The target was a bacterial protein containing a DUF2442 domain. Its binding site combined an exposed β-strand, along which a binder can pair backbone to backbone, with a neighbouring helical patch rich in leucines.

Target sequence: MSSLAKAVSFDASTMWVDFTDGRKLGVPMAYFPRLLKAEPEQRLRYEISGGGSGLHWDELDEDISVENLLLSIGDRTKSHLLAA

The starting design was a 94-residue minibinder: SNLRIRVAYLPGRDENGNVRFYIFSAEVIDENGEEVSEKASKELKKEVIKELQKEYPGVIDAKDENALSPALEFKNKKQAIEELKEIIELFKRQ

This is the structural model for those sequences.
């Protein structure tokens, strides 16, 4: 699997994932209400799991699959729809 | 140079289960993630969509911009096309 996370960062609306191969993925925080409502410092207290295939926030009880981030499935809110 | 490509996309399926891969934007960005030229970005979007559509007719030029989509950065157009094809194939298996 070539999409392995090495770091996560945040701006006002977006979670950014740096991959070990130099790519960077931005995902709206609105997909993850627990991250959206968290304090900025809590968002930064994550662990990378599975050698880069997963992200874990123990304080928020949140587990995110990197593959699901790339596919925008399984972690989205019900209101996420086609661009409309 | 230091210019990169950022593509905003969303995988999906229509009512019949056919894969529809929406491209919302393709931008030429600098090292700070800022768009360098709207003209270059519009041309890039057309080229990326055209190339993907050769193999994947379900790739769609999404006219509505939506801030609620993933965006992936690539080092150049060639990488963007290659990696987006891999994402489409991965999504098809879901």
């Amino acid at each position: 699997m070539s999409s392995l996370a090495k770091a996560v960062s945040f701006d006002a609306s977006t979670m950014w994932v740096d991959f070990t191969d130099g790519r960077k993925l931005g995902v709206p925080m609105a997909y993850f209400p627990r991250l959206l409502k968290a304090e900025p410092e809590q968002r930064l207290r994550y662990e990378i799991s599975g050698g880069g295939s997963g992200l874990h926030w123990d304080e928020l009880d949140e587990d995110i699959s990197v593959e699901n981030l790339l596919l925008s499935i399984g972690d989205r809110t019900k209101s996420h729809l086609l661009a409309a | 140079s230091n210019l990169r490509i950022r593509v905003a996309y969303l995988p999906g399926r229509d009512e019949n289960g056919n894969v529809r891969f929406y491209i919302f934007s393709a931008e030429v960005i600098d090292e700070n993630g800022e768009e360098v030229s709207e003209k270059a970005s519009k041309e890039l979007k057309k080229e990326v969509i055209k190339e993907l559509q050769k193999e994947y007719p379900g790739v769609i030029d999404a006219k509505d911009e939506n801030a609620l989509s993933p965006a992936l950065e690539f080092k150049n157009k060639k990488q963007a096309i290659e990696e987006l094809k891999e994402i489409i194939e991965l999504f098809k298996r879901q």

All structures and binding outcomes here were computed, and none was measured experimentally.

In the starting model, binder residues A71 and E73, on strand 4, paired with the backbone of target G26 and K24. The binder's strand 1 and helix 2 covered target L70 and L71. Each variant was built on the best design so far, called the working design, and compared with it.

## Variant 1: positions 69 and 75

The first substitutions were S to V at position 69 and K to N at position 75, both in binder loops. S69 had grazed target G26, P28 and Y31, while K75 had no lasting contact. Once they were adopted, the binder was predicted to bind more tightly, and this became the working design.

V69 additionally brushed target L81, and N75 made no steady contact. Such small differences did not explain the gain or show which substitution mattered.

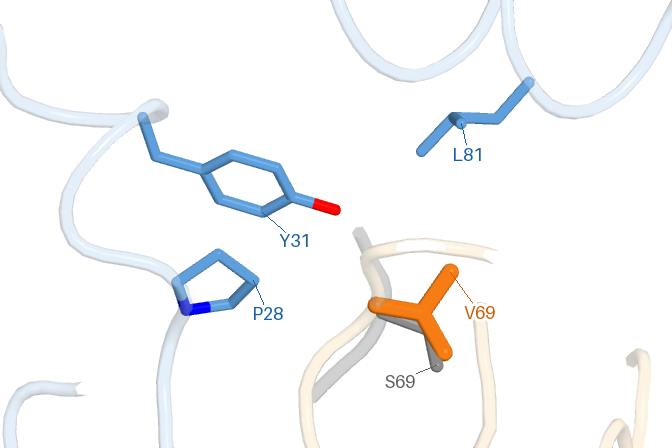
S to V at position 69 beside target P28, Y31 and L81, with the old side chain gray, the new one orange and target residues blue. Each close-up shows one of several predicted models, with close polar atoms joined by dashes; the text counts only contacts that most of the models share.

## Variant 2: position 68

L to P at position 68 replaced a loop residue that rested on target P28 and hydrogen-bonded through its backbone to target Y31. Predicted binding was about level with the working design, which was retained.

Proline kept the hydrogen bond but lost the packing, suggesting that the leucine side chain contributed little.

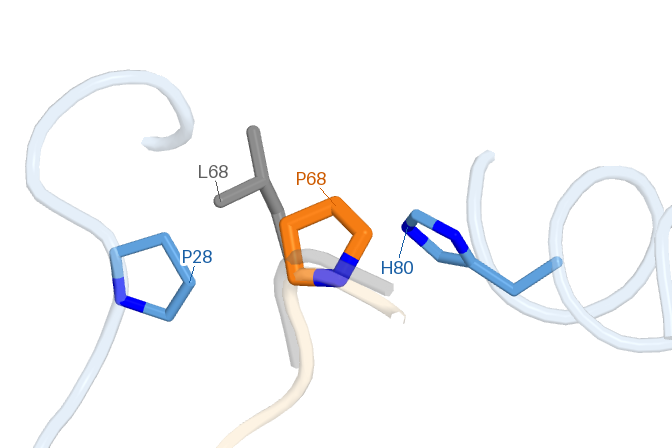
L to P at position 68, with target P28 and H80.

## Variant 3: position 93

R to Y at position 93 altered a helix 2 residue with no stable target contact. Compared with the working design, it was predicted to reduce affinity sharply, and it was dropped.

The binder could no longer be placed reliably. Interface contacts offered no explanation, though the arginine may have supported the binder's own fold.

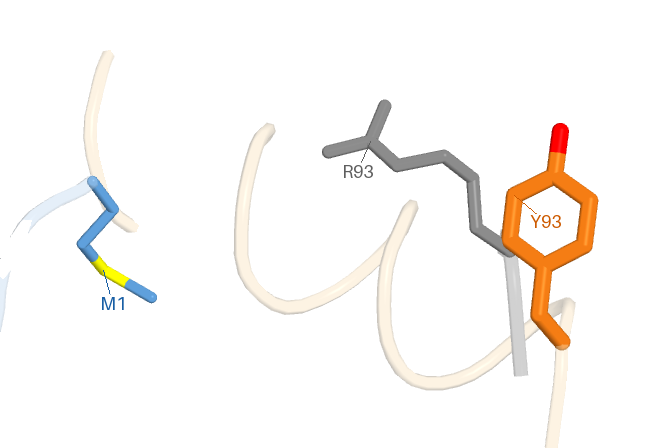
R to Y at position 93, with target M1.

## Variant 4: positions 68 and 72

L to P at position 68 returned, alongside L to I at position 72 in strand 4. L68 had touched target P28 and Y31, and L72 had lain against target L25 and L70. According to the prediction, the pair made the binder better at holding the target, and both were carried forward.

P68 packed against target P28, I72 met target R23 and L25, and binder N75 gained a hydrogen bond to the backbone of target D21. Since proline alone had been neutral, the gain probably involved isoleucine, whose branched side chain suits strands, although its benefit may have depended on the neighbouring loop.

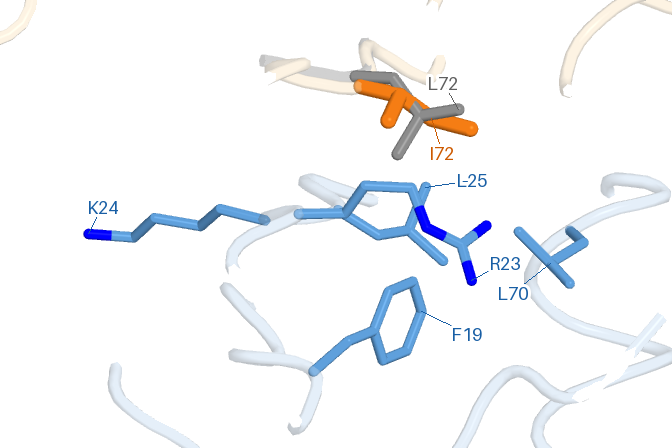
L to I at position 72, with target F19, R23, K24, L25 and L70.

## Variant 5: positions 10 and 72

L to E at position 10, in strand 1, accompanied I to E at position 72. L10 had contacted target L82, and I72 target R23 and L25. With both in place, the binder was expected to bind far more loosely, so neither was kept.

E10 formed a salt bridge with target R76 and E72 another with target R23, but binder Y9 lost its packing against target L70. E72 still lay against target L25, where the cost of shielding a charge from water may have outweighed the new ion pairs.

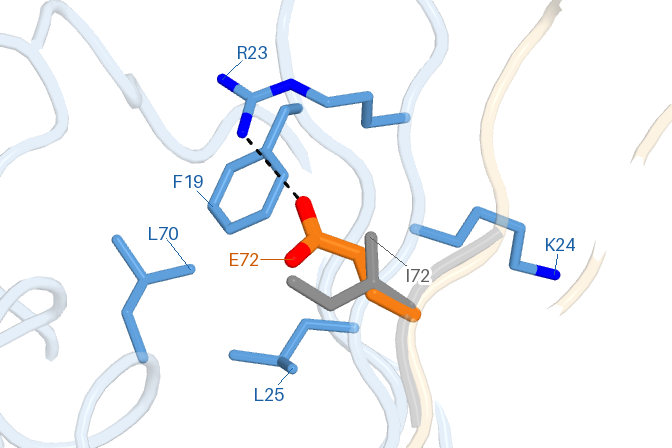
I to E at position 72, with target F19, R23, K24, L25 and L70.

## Variant 6: position 91

F to Y at position 91 added a hydroxyl to a helix 2 ring resting on target L71. Computed binding weakened relative to the working design, and phenylalanine stayed.

Tyrosine still touched that leucine, and contacts even appeared between binder P68 and target Y31 and between binder Q94 and target I73. The contacts thus left the loss unexplained, though the hydroxyl may have suited this oily patch poorly.

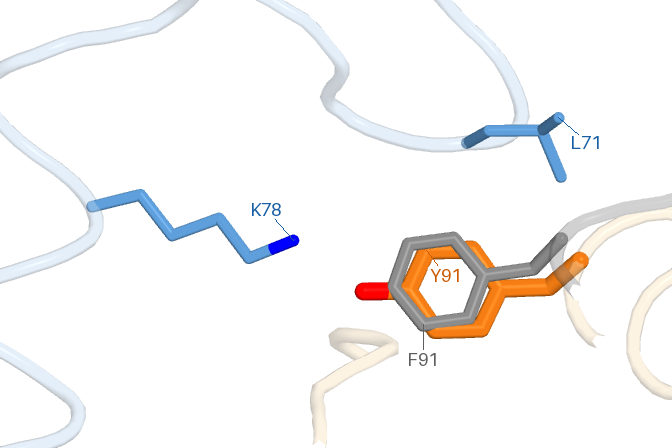
F to Y at position 91, with target L71 and K78.

## Variant 7: positions 10 and 72

L to W at position 10 was combined with I to E at position 72, replacing the residues that touched target L82 and target R23 and L25, respectively. The modelled interaction weakened greatly, and the variant was discarded.

No dependable bound arrangement emerged. Sharing E72 with variant 5 cast suspicion on that charge, but both variants also removed L10.

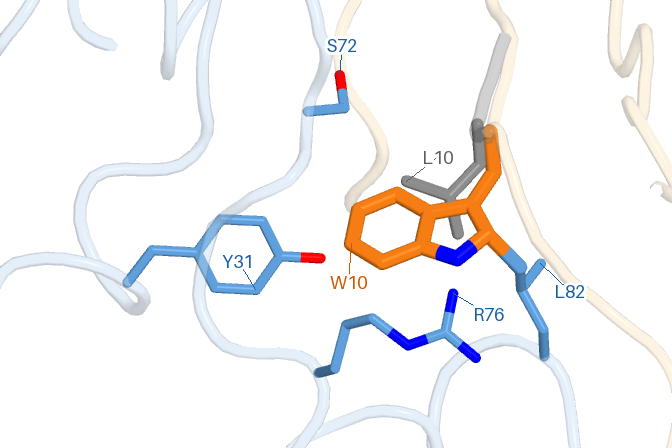
L to W at position 10, with target Y31, S72, R76 and L82.

## Variant 8: positions 22 and 87

Y to F at position 22, in strand 2, came with I to A at position 87, in helix 2. Y22 had leaned on target L82, while I87 only skimmed target L70 and L71. The pair was predicted to reduce affinity severely and was set aside.

The binder's placement became uncertain. Losing the hydroxyl or the isoleucine's bulk may have disturbed its internal structure.

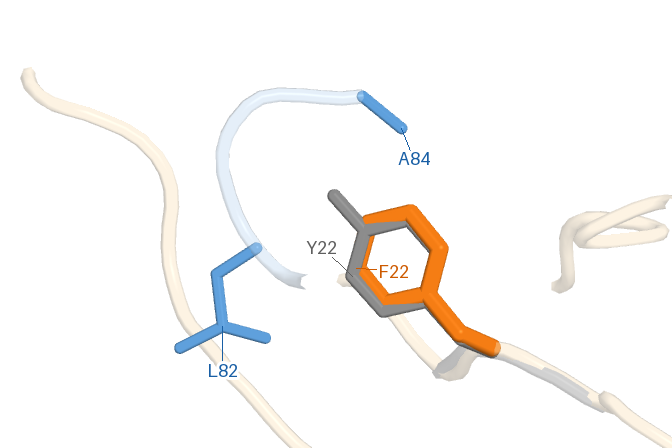
Y to F at position 22, laid onto the earlier design's pose, with target L82 and A84.

## Variant 9: position 70

P to W at position 70 enlarged a loop residue nestled against target P28 and Y31. According to the prediction, this made the binder worse at holding the target, so proline remained.

Tryptophan kept those partners and also reached target V27, L69, S72 and I73, but the binder shifted. Its Y9 lost both packing and hydrogen bonding with target L70, and its P11 left target L71. The large ring apparently won its contacts by displacing more useful ones.

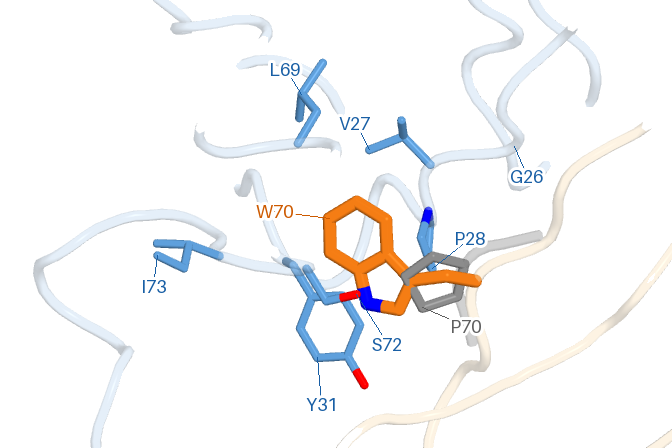
P to W at position 70, with target G26, V27, P28, Y31, L69, S72 and I73.

## Variant 10: positions 73 and 74

Strand 4 received E to Y at position 73 and F to Q at position 74. E73 had paired with and packed against target K24, and F74 had covered target R23. Once these were introduced, the binder was predicted to bind much more loosely, and both were rejected.

The model gave no trustworthy pose. Either substitution might have unsettled the strand pairing, by removing a negative charge near lysine or a ring beside arginine.

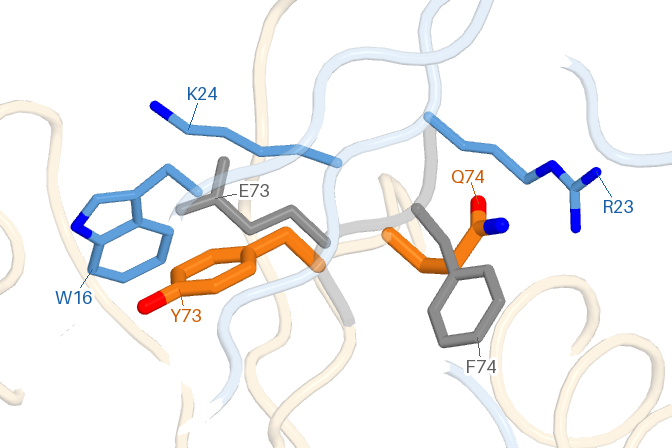
E to Y at position 73 and F to Q at position 74, with target W16, R23 and K24.

## Variant 11: position 83

E to S at position 83 shortened a helix 2 residue that packed against target R23 and formed a salt bridge with it. Predicted binding improved, and this variant became the working design.

Serine hydrogen-bonded to the same arginine, while binder L10 picked up target L81 and binder E86 reached target M1. The smaller side chain may have let the helix settle more comfortably, and exposed salt bridges often contribute little.

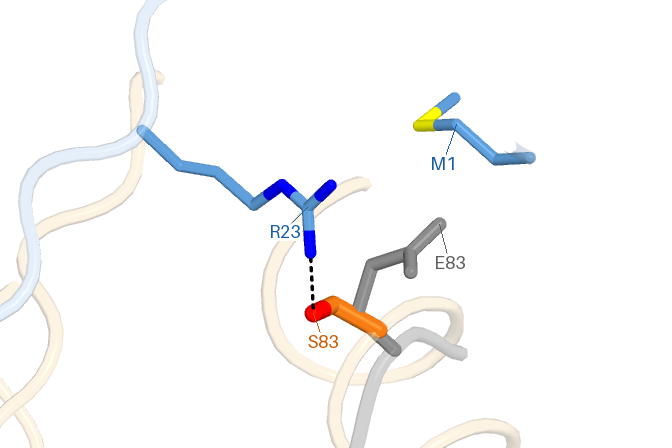
E to S at position 83, with target M1 and R23.

## Variant 12: positions 73 and 87

E to I at position 73 was paired with I to R at position 87. E73 had engaged target K24, and I87 had lightly touched target L70 and L71. Together they greatly weakened the computed interaction and were not kept.

I73 preserved the backbone pairing and added target W16. R87 packed against target L70 but brought its positive charge near target R23. The binder shifted, its L10 and P11 leaving target L81 and L71 for the target's G74 to R76 stretch. Repulsion was a plausible cause, although it was not tested alone.

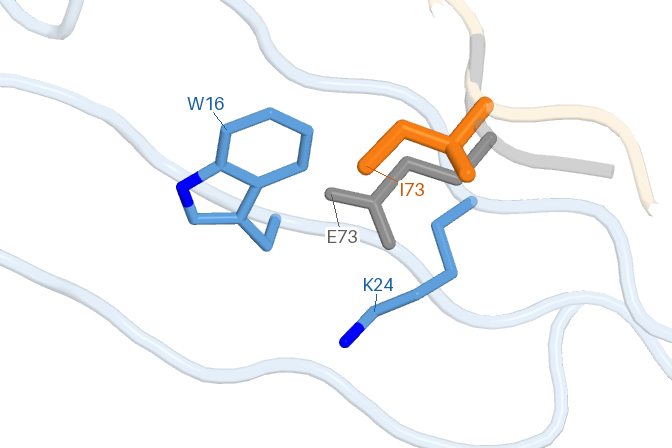
E to I at position 73, with target W16 and K24.

## Variant 13: positions 67 and 72

A to L at position 67 changed a loop residue without a steady partner, and I to L at position 72 restored the original residue against target L25. The combination was predicted to roughly preserve affinity, leaving the working design in place.

L67 remained unengaged, L72 touched target F19, L25 and L70, and binder L10 lost target L81. Either aliphatic side chain thus seemed acceptable at position 72, tempering the credit due to isoleucine in variant 4.

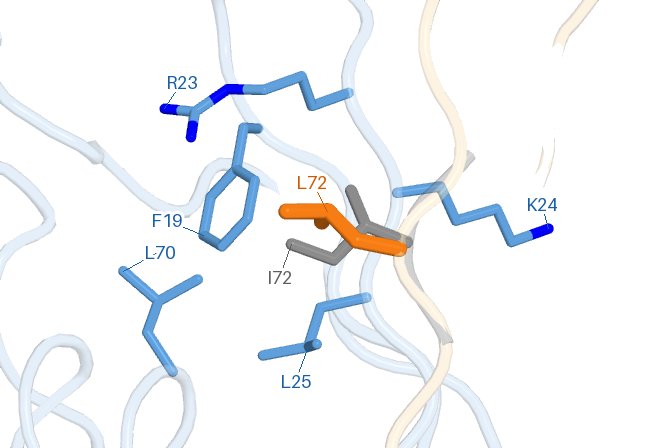
I to L at position 72, with target F19, R23, K24, L25 and L70.

## Variant 14: positions 9 and 71

Y to A at position 9 came with A to I at position 71. Y9 had packed against target L70 and hydrogen-bonded to its backbone, while A71 had paired with target G26. In the prediction, the binder became worse at holding the target, and the variant was dropped.

I71 kept the pairing and added target W16, but A9 made no lasting contact and binder P11 lost target L71. Removing tyrosine therefore looked the likelier cause.

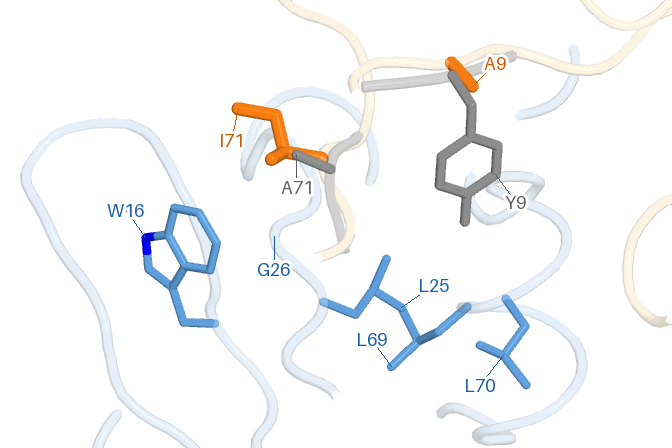
A to I at position 71 and Y to A at position 9, with target W16, L25, G26, L69 and L70.

## Variant 15: positions 67 and 69

A to L at position 67 was joined by V to I at position 69. A67 had no regular contact, and V69 only brushed target P28 and Y31. With both installed, the binder was expected to bind much as before, so the working design stood.

Neither larger side chain found a new partner, probably explaining the outcome. Elsewhere, binder L10 traded target L81 for L82, and binder E73 lost its packing against target K24.

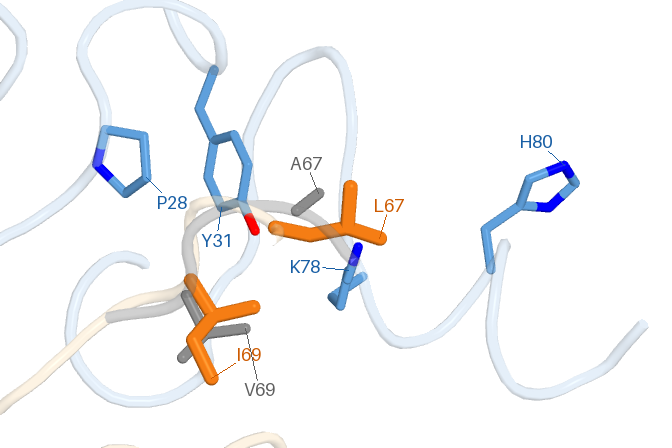
V to I at position 69 and A to L at position 67, with target P28, Y31, K78 and H80.

## Variant 16: position 86

E to Y at position 86 replaced a helix 2 residue that lay against target M1 and hydrogen-bonded to its backbone. Predicted binding was essentially unchanged, and glutamate stayed.

Tyrosine reproduced both interactions, although binder L10 lost target L81. The negative charge therefore seemed dispensable.

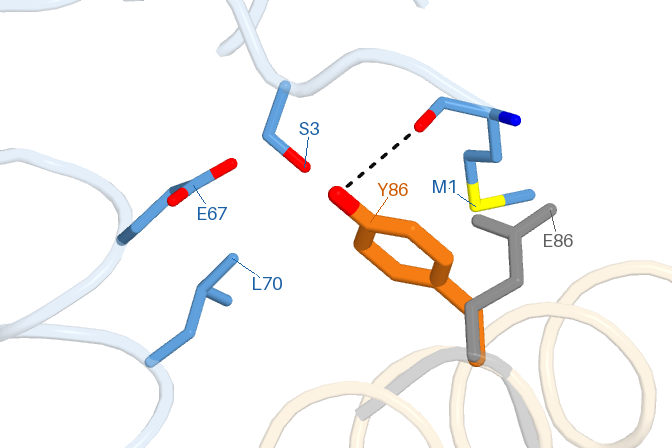
E to Y at position 86, with target M1, S3, E67 and L70.

## Variant 17: positions 79 and 87

Helix 2 received Q to F at position 79 and I to R at position 87. Q79 had hydrogen-bonded to the backbone of target D21 and touched target R23, while I87 had grazed target L70 and L71. The modelled interaction became far weaker, and neither substitution was retained.

F79 packed against target M1, D21 and R23 without the hydrogen bond. R87 again approached target R23, and the binder shifted much as in variant 12. This repetition strengthened the case for charge repulsion without isolating it.

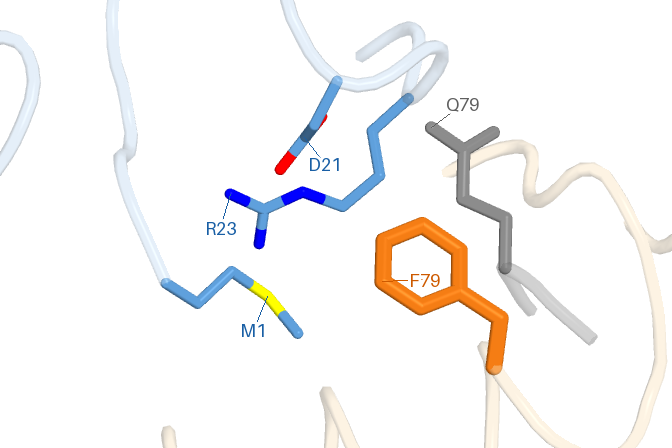
Q to F at position 79, with target M1, D21 and R23.

## Variant 18: positions 68 and 75

P to L at position 68 accompanied N to L at position 75. P68 had rested on target P28, and N75 had touched target G22 and hydrogen-bonded to the backbone of target D21. The pair was predicted to leave affinity about the same and was not carried forward.

Both leucines kept the packing. L68 gained a backbone hydrogen bond to target Y31, whereas L75 lost the bond to target D21 and binder R4 lost its bond to target G22. These and other small rearrangements may have balanced out.

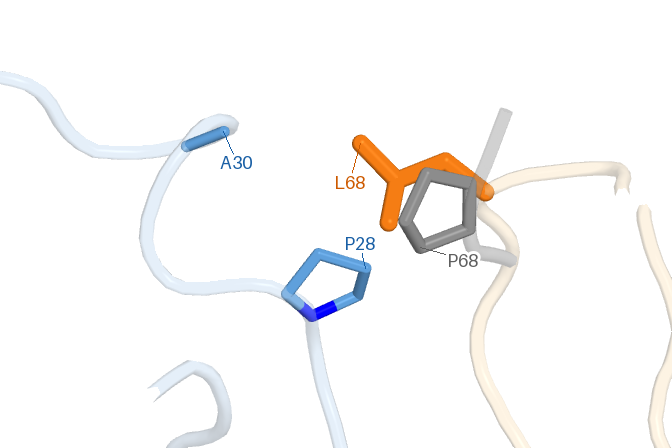
P to L at position 68, with target P28 and A30.

## Variant 19: position 90

L to D at position 90 replaced a helix 2 residue lying against target E67 and L71. According to the prediction, the binder was no better or worse at holding the target, and leucine stayed.

Aspartate still touched target L71 but sat near the like charge of target E67. Binder P68 gained a hydrogen bond to target Y31, while binder P70 lost target P28. Water may have screened the repulsion here.

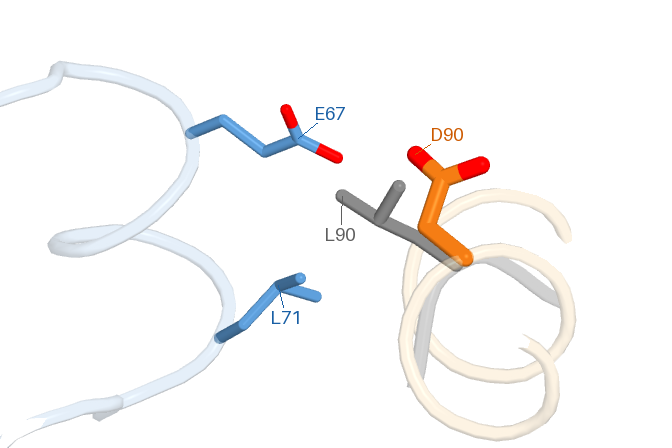
L to D at position 90, with target E67 and L71.

## The resulting design

The best design overall was variant 11: SNLRIRVAYLPGRDENGNVRFYIFSAEVIDENGEEVSEKASKELKKEVIKELQKEYPGVIDAKDENAPVPAIEFNNKKQAIESLKEIIELFKRQ

It carried L to P at position 68, S to V at position 69, L to I at position 72, K to N at position 75 and E to S at position 83. Its interface was modelled with confidence, and it was predicted to bind far better than the starting design.

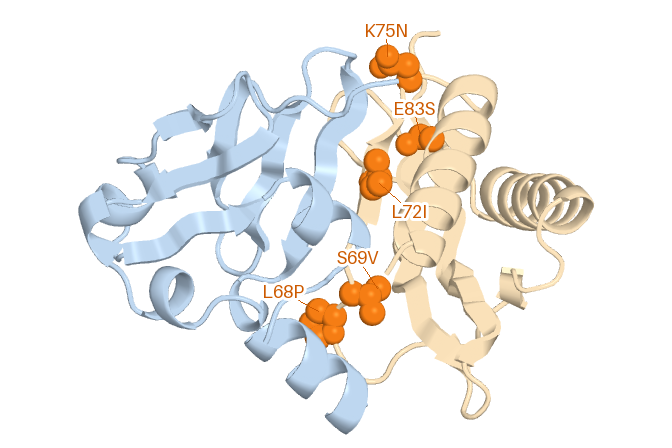
The whole final complex, with the target pale blue, the binder pale orange and side chains that differ from the start as orange spheres.

## What the target favored

The predictions favored a binder strand whose positions 71 and 73 paired with target G26 and K24, with isoleucine or leucine at position 72 against target L25. They also favored keeping binder Y9, P11 and F91 over target L70 and L71, leucine at position 10, and compact proline at position 70. Around target R23, small polar serine was preferred to glutamate at binder position 83, with F74 and Q79 packed alongside. Binder positions 67, 68, 69, 75, 86 and 90 tolerated alternatives.

The predictions disfavored tryptophan at binder position 70 and tyrosine at 91 or 93. Evidence from paired substitutions also argued against glutamate at 72, arginine or alanine at 87, removing Y9, and replacing E73 and F74 together. Preserving the strand pairing and the hold on the target's leucine patch appeared to matter more to predicted binding than adding contacts or salt bridges.